Interviewer: The target is an organic solvent tolerance-like N-terminal domain-containing protein from unclassified Betaproteobacteria, possibly just one domain of it: MNRLSAILAACITTGSLTGPARADLLSAKGDVFAILAGELFVGEAEGHLDGSGTLAIHSQKTPTLTCTGKFTSSAEAGGKGQLSCSNGNSATFQFKRLTLRRGYGTGTLTRGTMSFTYGLSADEAPRYLKLPKNKQLKRDGSGLQLVASG

The starting design is a 74-residue minibinder: MTERENAIEDIKMKAEVVRKLKTYLEKNPGEDNSDIIKILQRFKRSLKRSLEYYFYKYGYDNPEIQYYYHYFFN

Structure prediction before any mutation:
Amino acid sequence: MNRLSAILAACITTGSLTGPARADLLSAKGDVFAILAGELFVGEAEGHLDGSGTLAIHSQKTPTLTCTGKFTSSAEAGGKGQLSCSNGNSATFQFKRLTLRRGYGTGTLTRGTMSFTYGLSADEAPRYLKLPKNKQLKRDGSGLQLVASG
Amino acid sequence: MTERENAIEDIKMKAEVVRKLKTYLEKNPGEDNSDIIKILQRFKRSLKRSLEYYFYKYGYDNPEIQYYYHYFFN
């Protein structure tokens, strides 16, 4: 049976493997919602148990506008990092944990400010995001949309 | 989530990390695991601090939280 063979193979691959299995043990991914200079960005962060991590986000309105970054953190608190965007904008940021894998932060861009969440759902994230004037967040399935108020 | 619920979830997540790392070490004794051991010790300290904070702020009435403390530190 294909399902039985797949189950046995999965058990073997989780048992004693080095390399990729070790890396999966040491890392976790989480969704990012961010407001950068008044624009909604979405994407993903990947954190490692040693406190290092990366993130990749893109503008929801202009998906070719992308930002990538690196951060360091502790198990107890949050951390700090930096972000570089395809349009030349850059940021430094800091963040705080709500739990081990969930939190929020703020930062300073070359022009403007940023606020963001990681590991939070579309229902949870808006309370930690600083929106531009006359804008609100609306639910869009499992995601968010930044729309005009009114 | 309330602050209390976040504290409980944080303890559970850290406990799961500690458990997974301990299991990995048990299943892989012949490898150089010095990095895993350092990470394990860091998370055990963090877990202990989170448990102590929980007891300080919320008391000792939650049997699951008491279980985590005794399981990992006794």

How does it sit on the target?

Designer: Every structure and binding outcome here is a computed prediction, not a measurement. Along the binder's first helix, Asn6, Glu9, Asp10 and Met13 meet the target's Thr99 to Arg102 stretch. Binder Val17, Leu21, Ile39 and Phe43 gather around target Leu49, while binder Tyr24 rests against target Arg22 and Leu25. From the second helix, binder Asp35 and Arg49 form salt bridges with target Arg22 and Glu76, respectively.

Interviewer: Does swapping binder Asn28 to Tyr give a variant that outperforms this design?

Designer: No, they are predicted to perform alike. Neither side chain makes lasting contact with the target from this loop. The starting design remains the parent sequence, the best so far and the basis for the next swap.

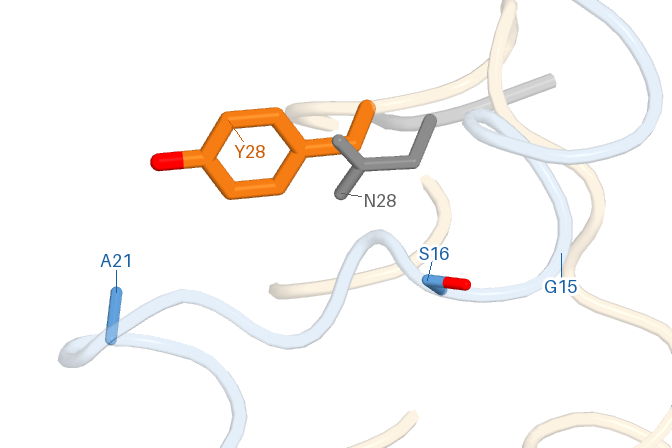
Asn28 to Tyr is shown with target Gly15, Ser16 and Ala21, with the old side chain gray, the new one orange and target residues blue. The close-ups each come from a single predicted structure, whose polar contacts are dashed; the description keeps to bonds found in a majority of the models.

Interviewer: What do Asp10 to Leu and Ser46 to Lys together do to affinity?

Designer: They reduce predicted affinity. In the parent sequence, Asp10 hydrogen-bonds to the backbone of target Leu100, and Ser46 to target Glu76. A leucine side chain cannot make that backbone bond, but the variant has no reliable placement, and neither swap can be blamed alone.

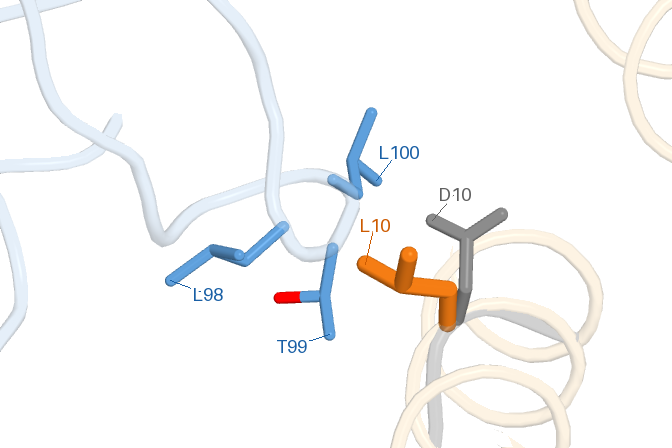
Asp10 to Leu is laid onto the earlier pose beside target Leu98, Thr99 and Leu100.

Interviewer: Can Asp10 to Glu be regarded as beneficial for engaging the target?

Designer: No, it is predicted to be detrimental, and the binder's position becomes uncertain. The charge is unchanged, so the longer side chain may fit poorly where aspartate touches target Thr99 and bonds to the Leu100 backbone.

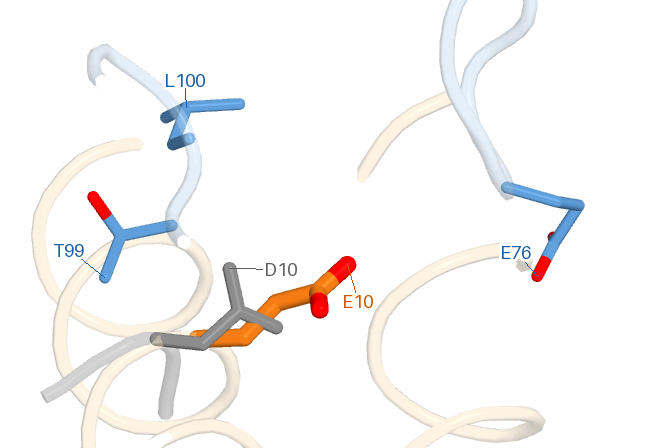
Asp10 to Glu appears with target Glu76, Thr99 and Leu100.

Interviewer: Tell me whether the Met13 to Leu variant gains or loses affinity.

Designer: It gains predicted affinity and becomes the parent sequence. Both side chains lie against Leu100 and Arg101 in a target loop, so the contacts don't explain the gain. Leucine is less flexible and may cost less to hold in place.

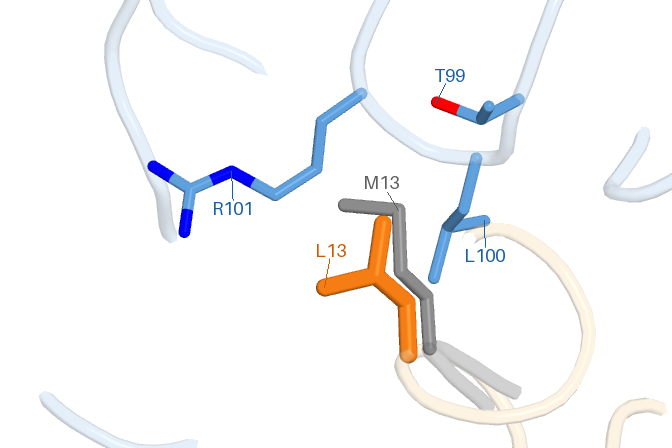
Met13 to Leu appears with target Thr99, Leu100 and Arg101.

Interviewer: Does the Tyr24 to Glu variant outperform the parent sequence?

Designer: No, it is predicted to underperform badly. In the parent, this first-helix tyrosine lies against Arg22 and Leu25 of a target helix and hydrogen-bonds to that arginine. The variant cannot be placed with confidence, which suggests that an opposite charge near the arginine is no substitute for the ring's broad surface.

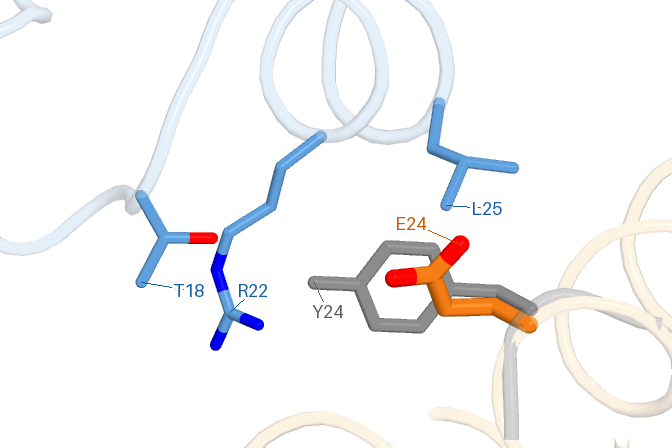
Tyr24 to Glu is laid onto the earlier pose beside target Thr18, Arg22 and Leu25.

Interviewer: What happens to affinity with Asp10 to Asn plus Phe43 to Met?

Designer: Predicted affinity stays about level, so neither is kept. Asparagine, close to aspartate in size, preserves the contact with target Thr99 and the bond to the Leu100 backbone, so reach may matter more than charge. Phe43 meets target Leu49, Ala75 and Leu100, whereas methionine only grazes the leucines. Binder Lys20 and Ile39 also lose touch with target Leu25 and Asp50, respectively.

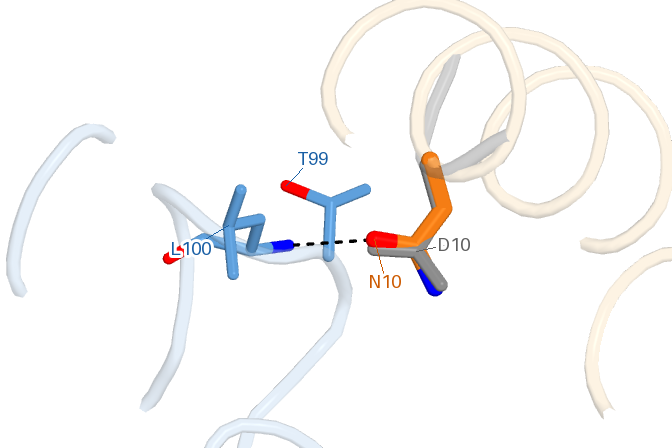
Asp10 to Asn appears with target Thr99 and Leu100, with the old binder laid onto the new pose.

Interviewer: Is Asn6 to Asp, together with Ile65 to Leu, beneficial?

Designer: No, the pair is predicted to be detrimental. Position 6 trades a hydrogen bond to target Arg102 for a salt bridge, and keeps target Thr99 but loses Leu98. Position 65, in the third helix, has no stable target contact either way. The lost packing is a plausible cause, though the swaps aren't separated.

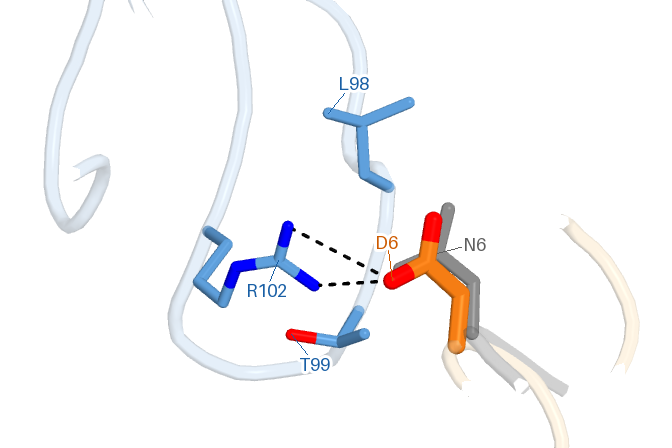
Asn6 to Asp appears with target Leu98, Thr99 and Arg102.

Interviewer: Does the Leu13 to Phe variant gain or lose affinity?

Designer: It loses a great deal of predicted affinity. The ring still meets target Leu100 and Arg101, but the binder shifts, and its Glu9, Tyr24 and Ile39 lose their packing against target Thr99, Arg22 and Asp50, respectively. The ring may be too bulky to fit without disturbing the rest.

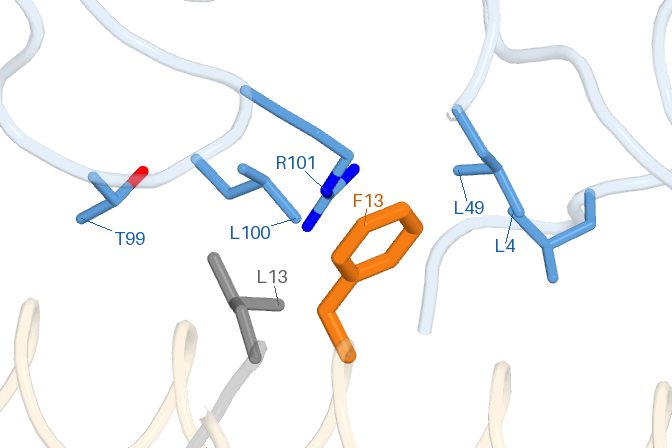
Leu13 to Phe appears with target Leu4, Leu49, Thr99, Leu100 and Arg101.

Interviewer: Does the Asn6 to Tyr variant outperform the parent sequence?

Designer: Yes, it is predicted to bind better, and Tyr6 is carried forward with Leu13. It gives up the hydrogen bond to target Arg102 but stays against Leu98 and Thr99, where a ring probably covers more of the strand. Binder Glu9 gains a hydrogen bond to target Thr99 and packing against Arg102, although binder Ile39 leaves target Asp50.

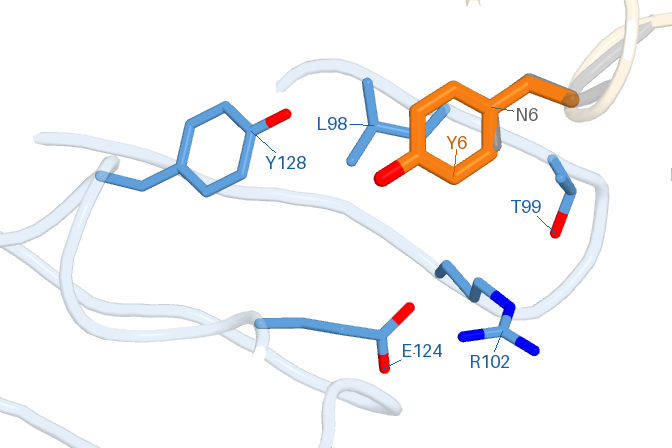
Asn6 to Tyr appears with target Leu98, Thr99, Arg102, Glu124 and Tyr128, with the old binder laid onto the new pose.

Interviewer: What does Lys14 to Phe do to affinity?

Designer: It sharply reduces predicted affinity. This first-helix lysine only brushes target Ala75, Glu76 and Leu100. Phenylalanine settles against target Arg97 and Leu100, and the binder moves, so the new local packing may come at the expense of the overall fit.

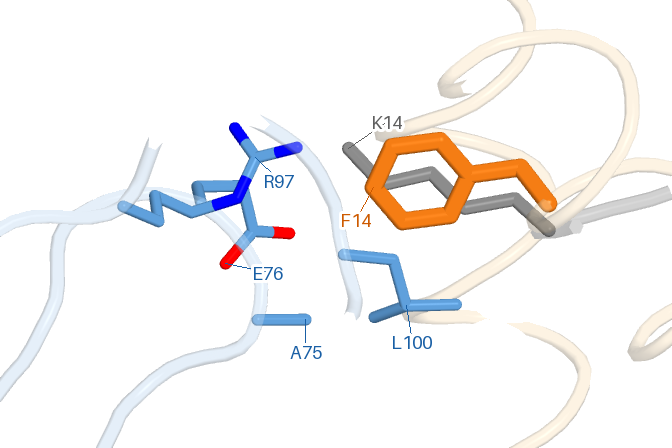
Lys14 to Phe appears with target Ala75, Glu76, Arg97 and Leu100.

Interviewer: Can Tyr24 to Gln be regarded as beneficial?

Designer: No, it is predicted to be highly detrimental, with no dependable pose. Glutamine can form hydrogen bonds, but it probably cannot replace the flat surface that tyrosine lays against target Arg22 and Leu25.

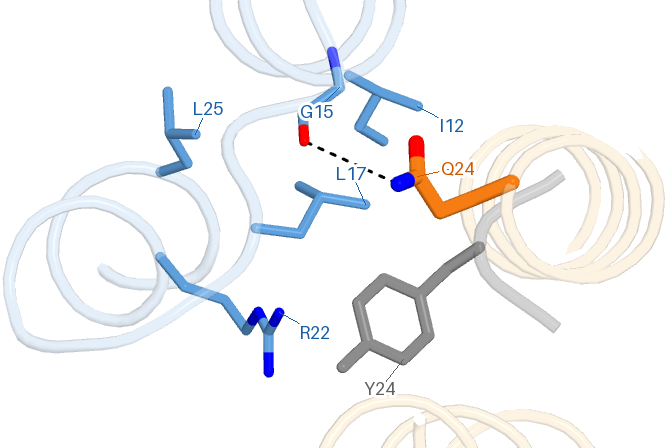
Tyr24 to Gln appears with target Ile12, Gly15, Leu17, Arg22 and Leu25.

Interviewer: Tell me whether Leu21 to Trp with Tyr24 to Met gains or loses affinity.

Designer: It loses heavily in predicted affinity, and its placement is unresolved. Binder Leu21 normally nestles against target Leu25 and Leu49, where tryptophan could be crowded, while methionine removes the ring beside target Arg22. Either or both could be responsible.

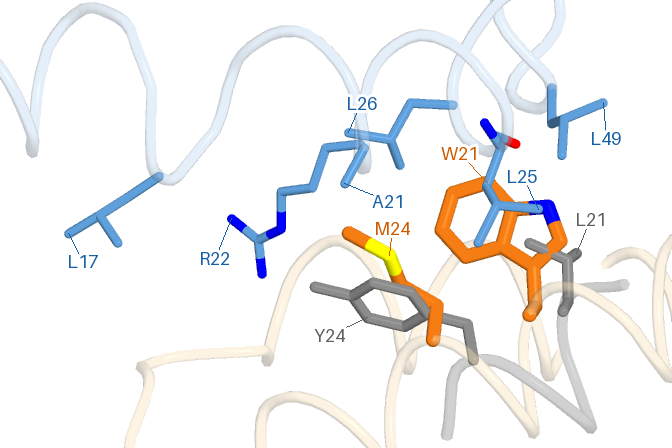
Leu21 to Trp and Tyr24 to Met appear with target residues including Arg22, Leu25, Leu26 and Leu49.

Interviewer: Does the Tyr6 to His variant outperform the parent sequence?

Designer: No, it is predicted to underperform by a wide margin. Histidine still touches target Leu98 and Thr99, but binder Glu9 loses its hydrogen bond to Thr99 and its packing against target Arg102. Those contacts arrived with tyrosine, so the larger ring may help seat this end of the helix.

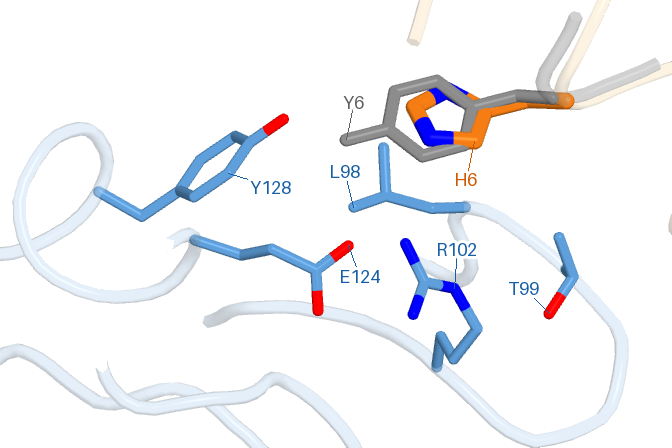
Tyr6 to His appears with target Leu98, Thr99, Arg102, Glu124 and Tyr128.

Interviewer: What do Tyr6 to Glu and Leu13 to Phe do to affinity?

Designer: They greatly reduce predicted affinity. The parent's side chains cover target Leu98 through Arg101, and the variant has no trustworthy pose to compare. Phe13 is already unfavorable alone, so the share due to Glu6 is unknown.

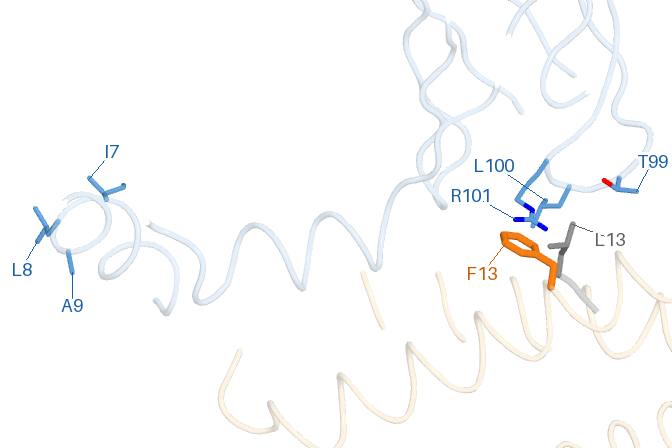
Leu13 to Phe appears with target Ile7, Leu8, Ala9, Thr99, Leu100 and Arg101.

Interviewer: Is Glu9 to Leu beneficial for engaging the target?

Designer: No, it is predicted to be strongly detrimental. Glutamate hydrogen-bonds to target Thr99 and forms a salt bridge with Arg102 while lying against both. Leucine can supply neither polar interaction, which may be why no convincing pose emerges.

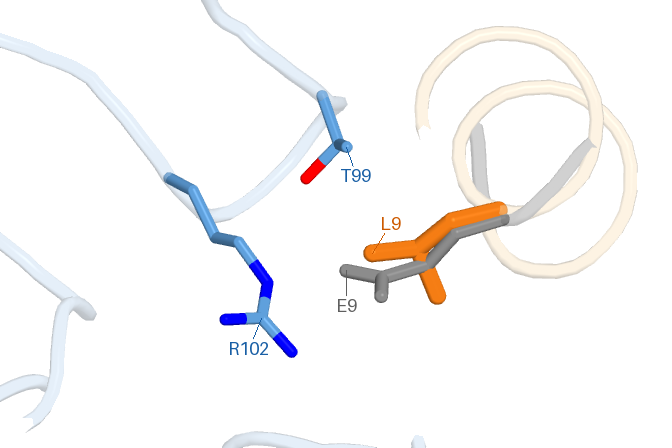
Glu9 to Leu is laid onto the earlier pose beside target Thr99 and Arg102.

Interviewer: Does the Tyr24 to Phe variant gain or lose affinity?

Designer: Neither; predicted affinity is about unchanged, and Tyr24 stays. Phenylalanine gives up target Arg22 but keeps Leu25 and reaches Leu17. Elsewhere, binder Tyr6 gains contact with target Arg102, and binder Ser46 loses its bond to target Glu76. Taken with the other swaps here, this suggests the ring matters more than its hydroxyl.

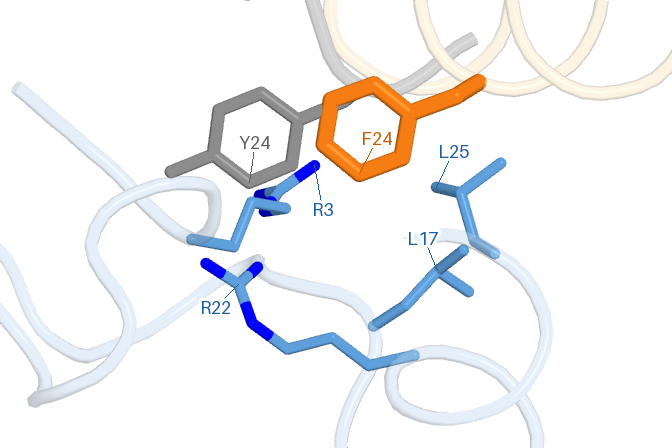
Tyr24 to Phe appears with target Arg3, Leu17, Arg22 and Leu25.

Interviewer: Does the Arg42 to Leu variant outperform the parent sequence?

Designer: No, their modelled binding is similar, so Arg42 stays. This second-helix arginine hydrogen-bonds to the backbone of target Leu49, while leucine makes no persistent contact. That bond appears dispensable.

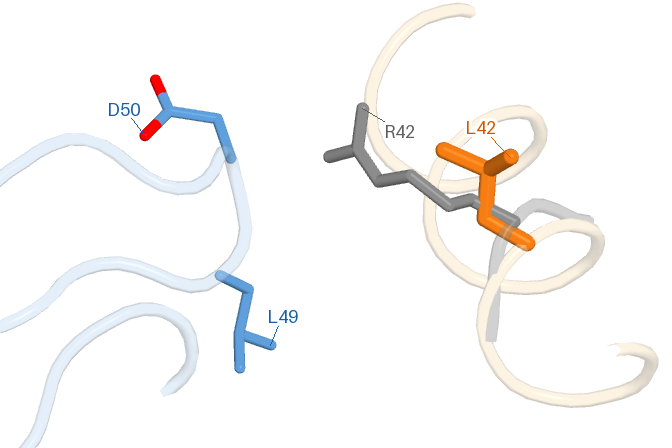
Arg42 to Leu appears with target Leu49 and Asp50.

Interviewer: What do Leu13 to Glu and Phe43 to Tyr do to affinity?

Designer: They raise predicted affinity, and both are kept. Glu13 still lies against target Leu100 and Arg101, but adds hydrogen bonds to their backbone and to Thr99, plus a salt bridge with Arg102. Tyr43 keeps target Leu49 and Leu100, leaves Ala75 and bonds to the Leu49 backbone. Binder Lys14 gains packing against target Leu100, while binder Glu9 retains only its salt bridge. Both swaps add polar bonds while preserving packing, so neither gets sole credit.

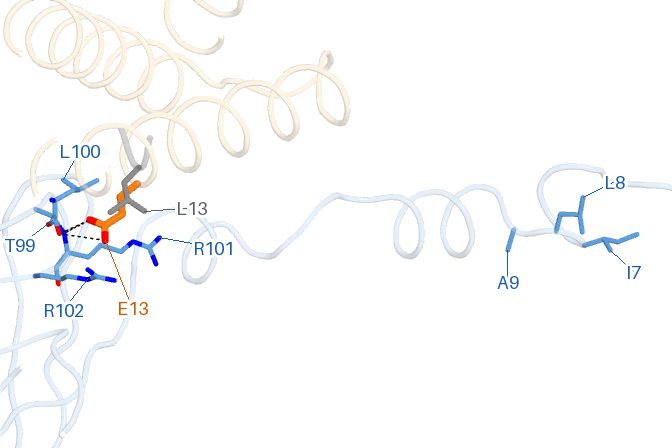
Leu13 to Glu appears with target residues including Thr99, Leu100, Arg101 and Arg102.

Interviewer: Which design comes out best overall?

Designer: The one carrying Asn6 to Tyr, Met13 to Glu and Phe43 to Tyr. It is predicted to bind far better than the start, with a confidently modelled interface. Its sequence is: MTEREYAIEDIKEKAEVVRKLKTYLEKNPGEDNSDIIKILQRYKRSLKRSLEYYFYKYGYDNPEIQYYYHYFFN

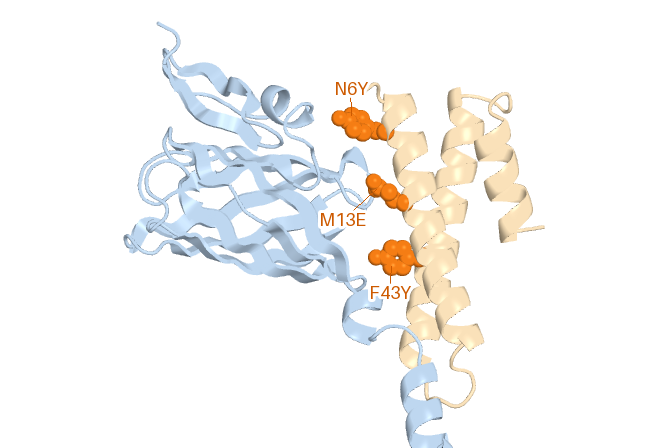
The final complex shows the target in pale blue and the binder in pale orange, with side chains that differ from the start as orange spheres.

Interviewer: What does this target want from a binder?

Designer: The predictions favor a first helix matched to target Leu98 through Arg102. That means tyrosine at binder position 6, glutamate at 9 for the salt bridge, and a short hydrogen-bonding side chain at 10. At 13, leucine improves on methionine, and glutamate paired with Tyr43 does better still.

They also favor an aromatic ring at binder position 24 against target Leu25. The best model keeps binder Val17, Leu21 and Ile39 around target Leu49, binder Asp35 and Ile36 at target Arg22, and binder Lys14, Ser46 and Arg49 at target Glu76, though most of these are not tested individually.

The predictions argue against bulky phenylalanine at 13 or 14, lengthening Asp10, replacing Glu9 with leucine, shrinking Tyr6 to histidine and removing the ring at 24.